Substitutions in a minibinder against an HD domain-containing protein

The target was an HD domain-containing protein from the Microgenomates group.

Target sequence: MNKSLVNKVQKWVEEIYSNAGHLVRTGYWVKRLYPEADDALIIAAISHDIERAYKKGGKPPSPEGKGAKWDDPVYDKWHSERSAGFVSEFLRKEGAAESMIKEISKLISHHEHGGWREADFLRDADSLSFLEINVDMFISRIPDQLTKDEVREKFDYMFNRIGSEKAKKIAKPLYKKAIEKLNKIKD

Starting binder sequence: MTEKQKDELFEAIDNLAEEVRKKYPDVFTKVLIILTELLDIALDEDSDSDENKDELREIIKKLEKINKTFKKPSKKIKKIIKLIEKLIQ

In silico complex, binder last:
């Protein structure tokens, strides 16, 4: 039953979200950092950004990446709660227990900053996946959507928020390569 | 799976992911998804069940199919396939 639920969530994410690779790899990094991760944490990892797949539904309270800090608590709350809502709706349709839905929703709502053991693994895994997968996407937004400095600030934010030494060690070469690639971009 | 086997698998996964990101970006996400499926099975407590061995055989087929699309067969894919074959035995 629970094995089927993780697979259903992953299939859903792969069907609707063009950047599903980032989410799948966040699940990978959670397992790599924390082999005892339960299904709730894995589901949170593979779905934490799903709101980005939805075109309608709300205007963000601030523009991400244009004059706003990447660590904007109002934007982070809006983004993470919106994702938690879509995931909760999907899980109810699939018959998941309400206690599990609440646990997953709480994890997704804290995926930017952590705050307890499992949420910290999720935060760190999200950063590892970002530095592995999303670097090229952010660089491609220069200069039309983002400045070079704004993209560097994003890379710094994602690297610097990593809390565990194990995750930092893995992230450091990824971060170095991301900065090297960014430095080659003309302003 | 022993701790040594896990370390070998993680290193092989990381090496293949780096190669594909650099040389074959068009299939990078597809390869990452396959490698994550592999990790899920390898860490499963029932990893030696007949069902899990069948899933590992399907992963080998997916990796072989991707390797055929490369100009030169990837040694890193071949290494992962050998590691999977040990798990099936």
């Amino acid at each position: 039953m629970n094995k089927s639920l993780v697979n259903k969530v992953q299939k859903w994410v792969e069907e609707i979200y063009s950047n599903a690779g980032h989410l799948v790899r966040t699940g990978y990094w959670v397992k790599r950092l924390y082999p005892e991760a339960d299904d709730a944490l894995i589901i949170a990892a593979i779905s934490h950004d799903i709101e980005r797949a939805y075109k309608k539904g709300g205007k963000p309270p601030s523009p991400e990446g244009k004059g706003a800090k990447w660590d904007d608590p109002v934007y982070d709350k809006w983004h993470s709660e919106r994702s938690a809502g879509f995931v909760s709706e999907f899980l109810r349709k699939e018959g998941a227990a309400e206690s599990m839905i609440k646990e997953i929703s709480k994890l997704i709502s804290h995926h930017e900053h952590g705050g307890w053991r499992e949420a910290d693994f999720l935060r760190d895994a999200d950063s590892l996946s970002f530095l592995e997968i999303n670097v090229d996407m952010f660089i491609s937004r220069i200069p039309d959507q983002l400045t070079k400095d704004e993209v560097r600030e994003k890379f710094d934010y994602m690297f610097n928020r990593i809390g565990s030494e194990k995750a930092k060690k893995i992230a450091k070469p990824l971060y170095k390569k991301a900065i090297e690639k960014l430095n080659k971009i003309k302003d | 799976m022993t701790e040594k086997q896990k370390d070998e698998l993680f290193e092989a996964i990381d090496n293949l992911a780096e190669e594909v990101r650099k040389k074959y970006p068009d299939v990078f996400t597809k390869v990452l998804i396959i490698l994550t499926e592999l990790l899920d099975i390898a860490l499963d407590e029932d990893s030696d069940s007949d069902e899990n061995k069948d899933e590992l055989r399907e992963i080998i087929k997916k990796l072989e199919k991707i390797n055929k699309t490369f100009k030169k067969p990837s040694k890193k894919i071949k290494k992962i396939i050998k590691l999977i074959e040990k798990l099936i035995q």

Every structure and every verdict on binding here was computed, and none was measured.

1. The first design changed Thr29 to Val in helix 2 of the binder, where threonine had only grazed the target's Gly21. By the model, it was far more likely to bind than the starting sequence, and it became the reference, the design to build on and compare against. Valine brushed target Gly21 and Ile133, and binder Leu32 gained a backbone hydrogen bond to target Arg25, although helix 1 lost contacts with target Tyr28. Exchanging a hydroxyl for a methyl probably suited this nonpolar spot.

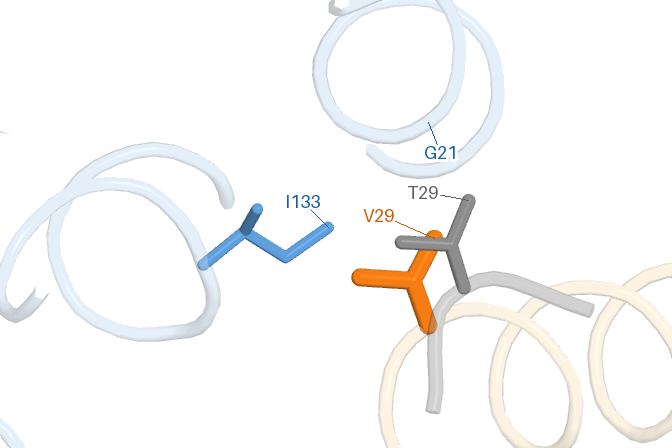
Thr29 to Val near target Gly21 and Ile133, with the old side chain gray, the new one orange and target residues blue. These views use one predicted model apiece and draw its polar contacts as dashes; the discussion ignores those that don't recur across predictions.

2. Glu18 to Ile in helix 1 came with Ile33 to Asn and Asp40 to Ser in helix 2. Glu18 and Asp40 had formed salt bridges with target Lys177 and Lys31 respectively, and Ile33 had rested on target Val24. The result was a far poorer predicted binder and was dropped. The model could not place it reliably, perhaps because two charge pairs and a nonpolar contact were removed at once.

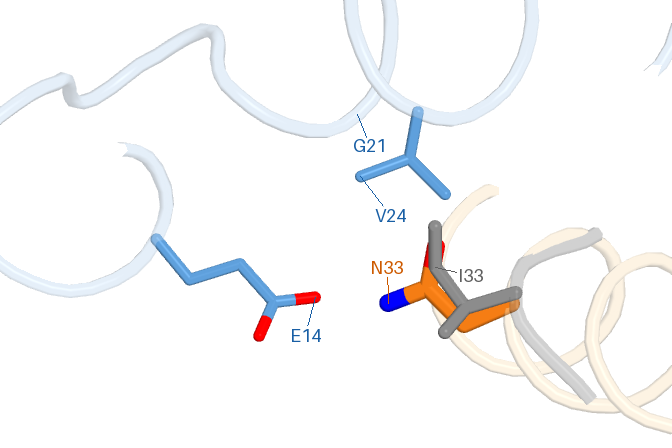
Ile33 to Asn, laid onto the earlier pose, with target Glu14, Gly21 and Val24.

3. Helix 2 received Ile33 to Val, Thr36 to Leu and Leu39 to Val. On the target, Ile33 had touched Val24, Leu39 had touched Tyr28, and Thr36 had met both while hydrogen bonding to Arg25. The set was expected to help, and this design became the reference. The binder shifted: Val33 now also reached target Gln10, Val39 added target Lys31, and Leu36 lay against target Val24 and Tyr28. Binder Phe10 and Ile13 also met that tyrosine, and binder Asp14 paired with target Arg25. Leucine may have covered the nonpolar patch better than threonine, but no substitution could be credited alone.

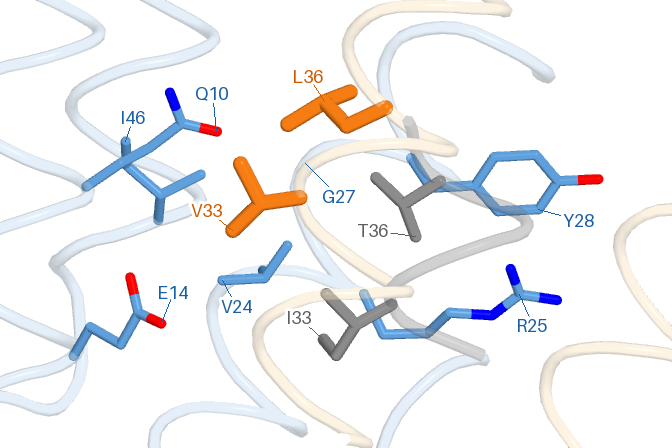
Thr36 to Leu and Ile33 to Val, with target residues including Gln10, Val24, Arg25 and Tyr28.

4. Each helix took a substitution: Ala17 to Val, Leu43 to Thr and Ile66 to Val. Ala17 had skimmed target Arg25, Leu43 had leaned on target Lys31 and Pro35, and Ile66 had no lasting partner. Predicted binding was about the same, so the reference stood. Val17 sat more closely against the arginine, while Thr43 kept only glancing contact, suggesting that neither contact mattered much.

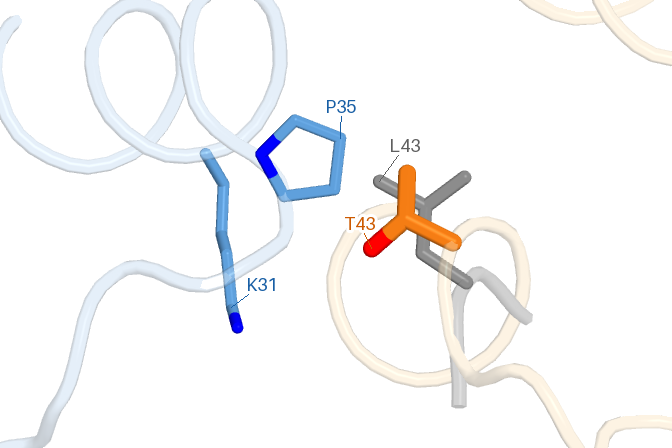
Leu43 to Thr beside target Lys31 and Pro35.

5. Val29 to Ser, Leu36 to Ser and Leu43 to Glu ran along helix 2. On the target, Val29 had contacted Glu14 and Ala20, Leu36 had covered Val24 and Tyr28, and Leu43 had met Lys31 and Pro35. The model judged this design far less likely to bind and found no dependable arrangement for the complex. Polar side chains probably stripped the helix of the hydrophobic surface it had buried.

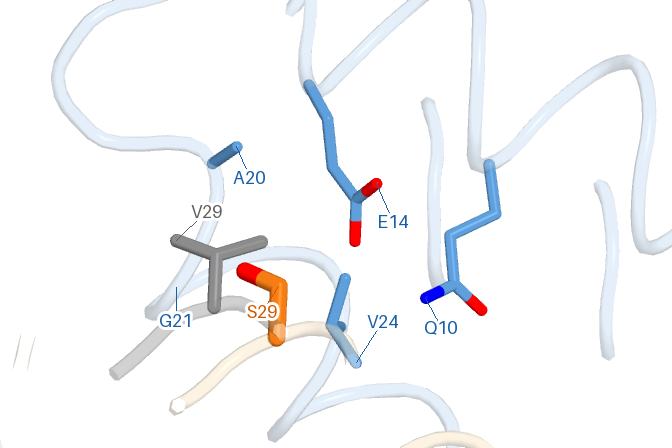
Val29 to Ser among target Gln10, Glu14, Ala20, Gly21 and Val24.

6. Ala42 to Val altered a helix 2 position with no consistent target contact. The prediction hardly moved. Valine did not engage the target either, so its extra carbons presumably added nothing to the interface.

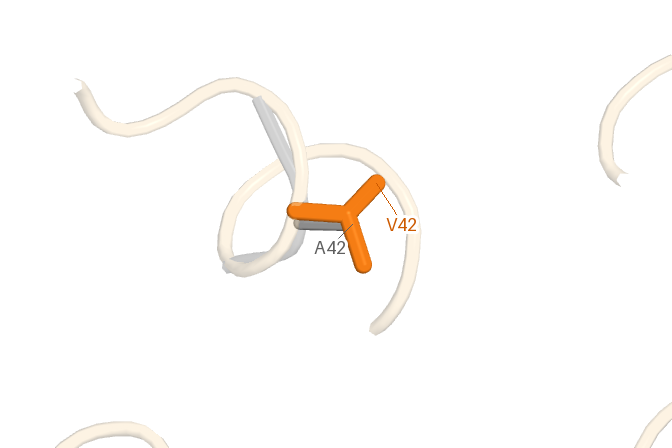
Ala42 to Val, with no target residue close enough to draw.

7. Arg21 to Ile in helix 1 accompanied Val29 to Ile and Val39 to Gly. Arg21 had touched target Ile133 and formed a salt bridge with target Asp136, Val29 had met target Glu14 and Ala20, and Val39 had rested on target Tyr28 and Lys31. Together they were expected to hurt badly. Ile21 contacted target Glu132 and Ile133 without the bridge, Ile29 kept only the alanine, and Gly39 lost both partners. The missing charge pair and the gap left by glycine were both plausible causes.

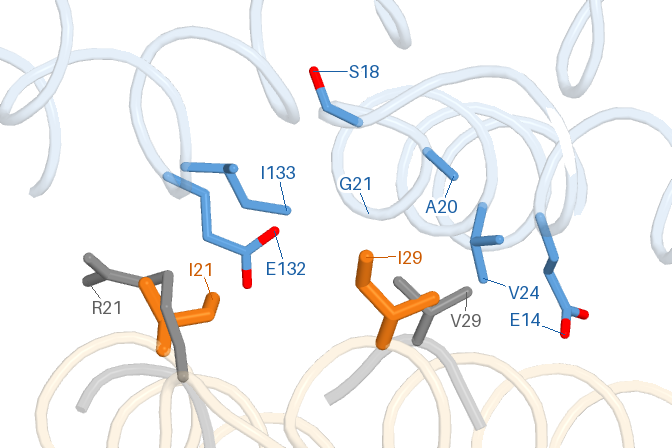
Val29 to Ile and Arg21 to Ile, with target residues including Glu14, Ala20, Glu132 and Ile133.

8. This design combined Glu18 to Asp, Val29 to Ile and Leu43 to Ile. Their target partners had been Lys177 for Glu18, Glu14 and Ala20 for Val29, and Lys31 and Pro35 for Leu43. It was a poorer predicted binder than the reference. Both isoleucines kept those partners, but Asp18, probably too short, lost the salt bridge. Binder Phe28 and Val33 also left target Ile133 and Val24 respectively, so added bulk at 29 may have disturbed nearby packing.

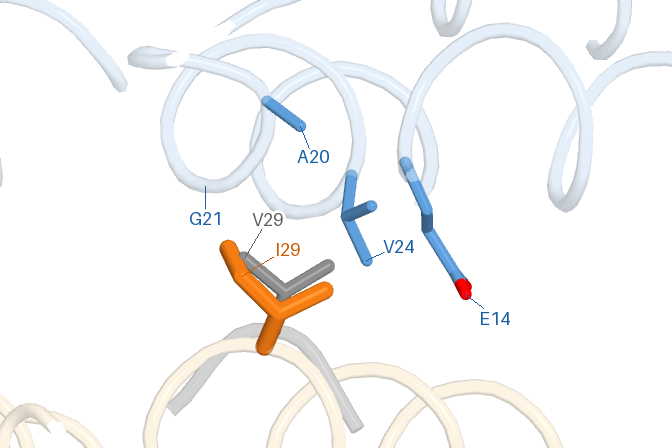
Val29 to Ile with target Glu14, Ala20, Gly21 and Val24.

9. Lys30 to Arg, Val39 to Phe and Leu43 to Ile all lay in helix 2. Lys30 had brushed target Glu14, Val39 had met target Tyr28 and Lys31, and Leu43 had touched target Lys31 and Pro35. Binding became less likely, by the model. Arg30 found no stable partner and Ile43 only grazed the proline. Phe39 added target Arg32, but binder Val33 came off target Val24, hinting that the ring changed how the helix sat.

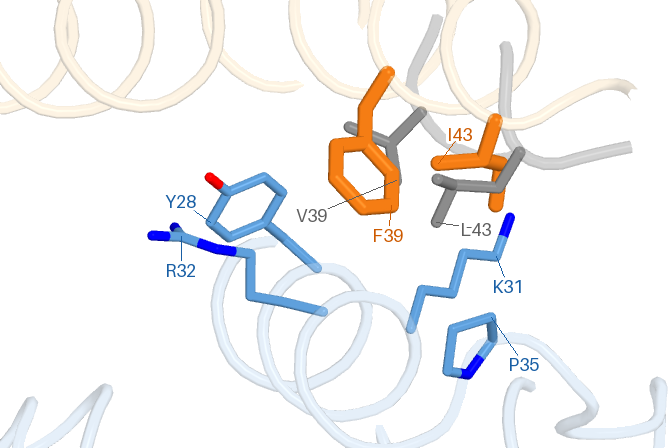
Val39 to Phe and Leu43 to Ile with target Tyr28, Lys31, Arg32 and Pro35.

10. Leu32 to Phe, Asp40 to Glu and Leu43 to Arg were made together in helix 2. Leu32 had nestled against target Gly21, Val24 and Arg25, Asp40 had paired with target Lys31, and Leu43 had touched that lysine and target Pro35. A far poorer predicted binder resulted, with no trustworthy bound structure. The ring may have crowded leucine's site, or the new arginine may have repelled the lysine.

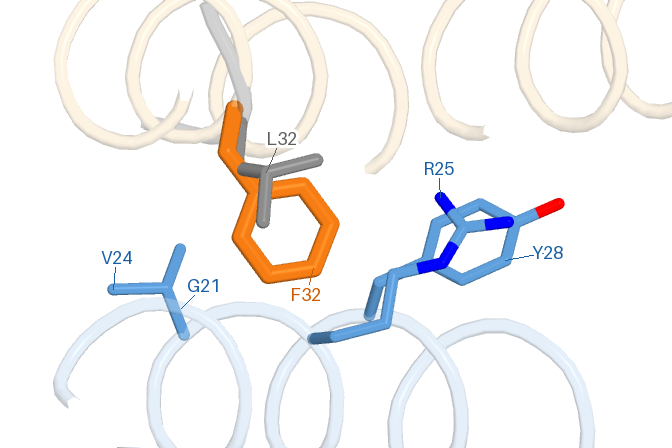
Leu32 to Phe, laid onto the earlier pose, with target Gly21, Val24, Arg25 and Tyr28.

11. Leu43 to Phe, alone, replaced a side chain that had lain against target Lys31 and Pro35. The design was about as likely to bind as the reference, by the model. Phenylalanine made no persistent contact, which suggested that leucine's packing here was dispensable.

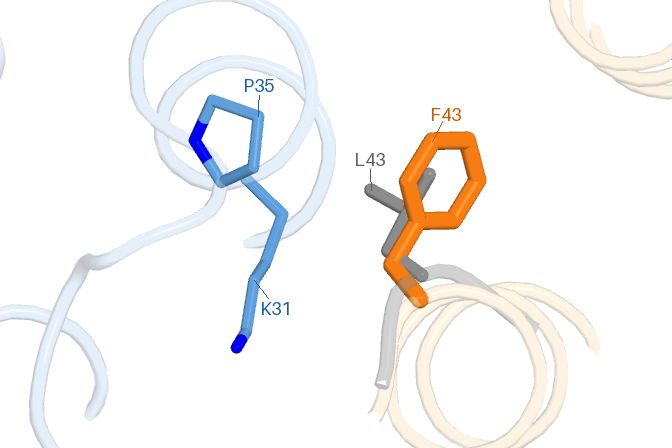
Leu43 to Phe near target Lys31 and Pro35.

12. Leu43 to Thr put a small polar residue at the same contact with target Lys31 and Pro35. It was expected neither to help nor to hurt. Threonine only skimmed both residues, as in design 4, again implying a tolerant position.

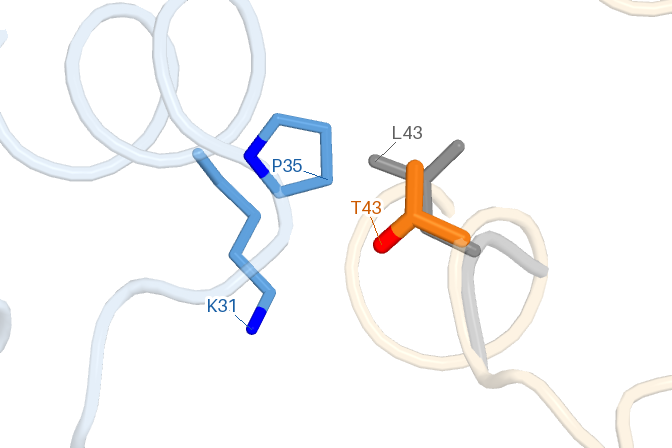
Leu43 to Thr near target Lys31 and Pro35.

13. Asp14 to Tyr, Val33 to Ser and Glu55 to Lys fell in helices 1, 2 and 3. On the target, Asp14 had formed salt bridges with Arg25 and Arg32 and a hydrogen bond with Tyr28, though close to the like-charged Glu132. Val33 had touched target Gln10 and Val24, and Glu55 had paired with target Lys3. The model rated the design far less likely to bind and could not settle on a placement. Losing the acid between two arginines was a plausible cause, though it was not tested alone.

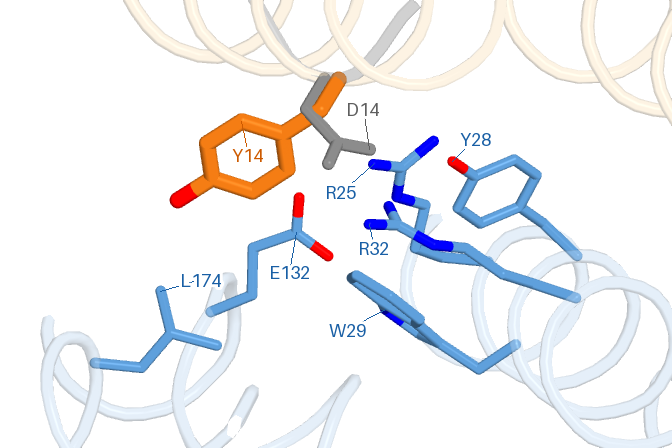
Asp14 to Tyr, laid onto the earlier pose, with target residues including Arg25, Tyr28, Arg32 and Glu132.

14. Val39 to Tyr changed only the helix 2 residue resting on target Tyr28 and Lys31. It was expected to hurt greatly. Tyrosine kept both partners, reached target Arg32 and hydrogen bonded to the lysine's backbone, while binder Phe10 left target Tyr28. These contacts did not explain the result, since Phe10 did the same in neutral designs. Taken with design 9, it suggested that an aromatic ring fitted poorly here.

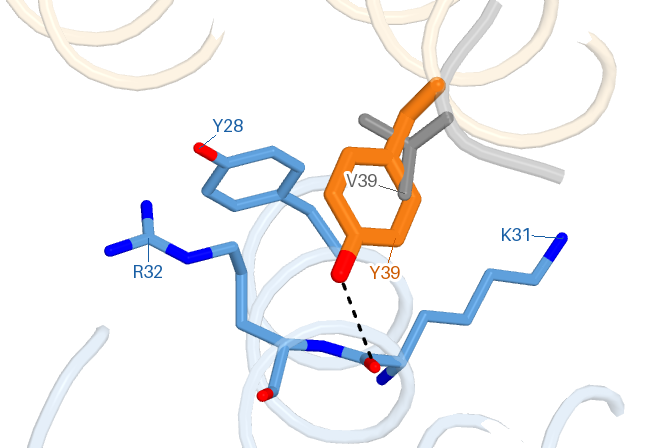
Val39 to Tyr with target Tyr28, Lys31 and Arg32.

15. Glu55 to Asp shortened the helix 3 acid that had formed a salt bridge with target Lys3. Predicted binding stayed about level. The bridge disappeared, so it had probably contributed little, as is common for charge pairs exposed to water.

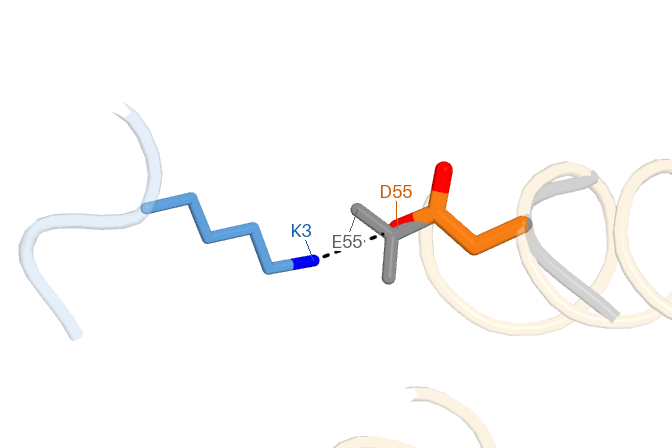
Glu55 to Asp near target Lys3.

16. Phe28 to Leu replaced a helix 2 ring that had leaned on target Ile133. This was neither a better nor a poorer predicted binder. Leucine held no regular contact with the target, suggesting that the ring had played a minor part.

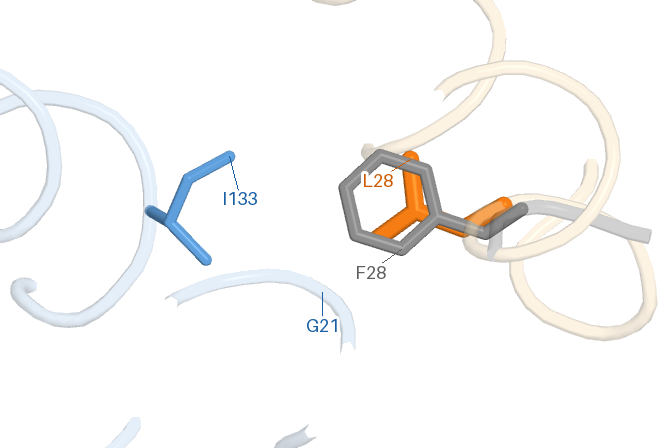
Phe28 to Leu with target Gly21 and Ile133.

17. Glu58 to Lys reversed a helix 3 charge that had no sustained target contact. The modelled likelihood of binding was essentially unchanged. Lysine found no partner either, presumably lying too far away for its charge to matter.

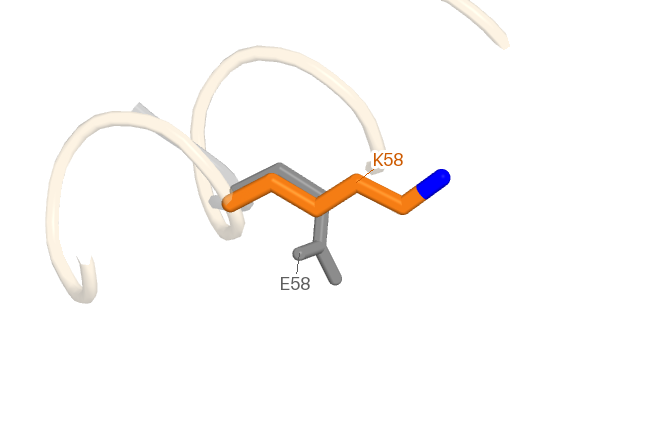
Glu58 to Lys, with no target residue near enough to show.

18. Arg21 to Tyr joined Leu36 to Met and Leu43 to Met. On the target, Arg21 had engaged Ile133 and Asp136, Leu36 had covered Val24 and Tyr28, and Leu43 had met Lys31 and Pro35. The combination was expected to hurt. Tyr21 hydrogen bonded to target Asp136 and the Ile133 backbone, Met36 traded target Val24 for Gly27 and Lys31, and Met43 kept only the proline. The new contacts may not have repaid the lost salt bridge and valine packing.

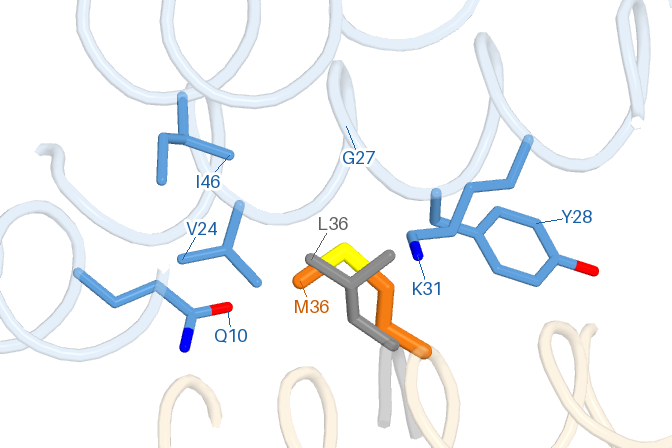
Leu36 to Met with target residues including Val24, Gly27, Tyr28 and Lys31.

Design 3 remained the reference and was the best overall, carrying Thr29 to Val, Ile33 to Val, Thr36 to Leu and Leu39 to Val. It was a far better predicted binder than the start, with a confidently modelled interface.

Final binder sequence: MTEKQKDELFEAIDNLAEEVRKKYPDVFVKVLVILLELVDIALDEDSDSDENKDELREIIKKLEKINKTFKKPSKKIKKIIKLIEKLIQ

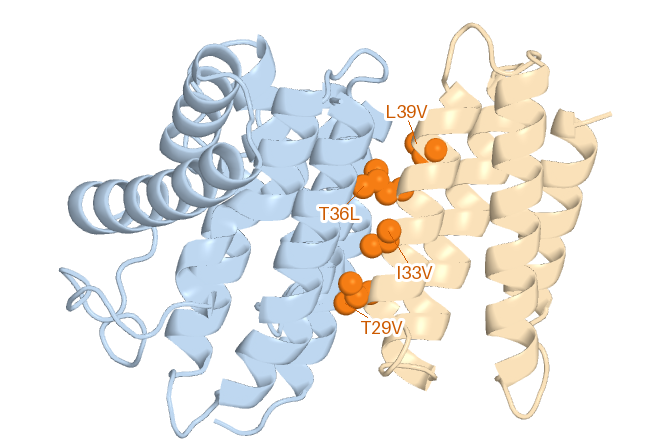
The whole final complex, with the target pale blue, the binder pale orange and side chains that differ from the start as orange spheres.

The predictions favored an aliphatic face on binder helix 2, made of Val29, Leu32, Val33, Leu36 and Val39, lying mainly along the target from Ala20 to Lys31. Only valine at 29 was shown to help on its own. They also favored keeping the charges of helix 1, with Asp14 facing target Arg25 and Arg32, Glu18 facing target Lys177 and Arg21 facing target Asp136, along with Asp40 in helix 2 facing target Lys31. All the evidence for these charges came from combined substitutions.

Binder positions 28, 42, 43, 55 and 58 tolerated the single substitutions tried. The clearest thing to avoid was tyrosine at 39. Combinations that made the aliphatic face polar, enlarged its residues or put glycine at 39 also gave poorer predicted binders.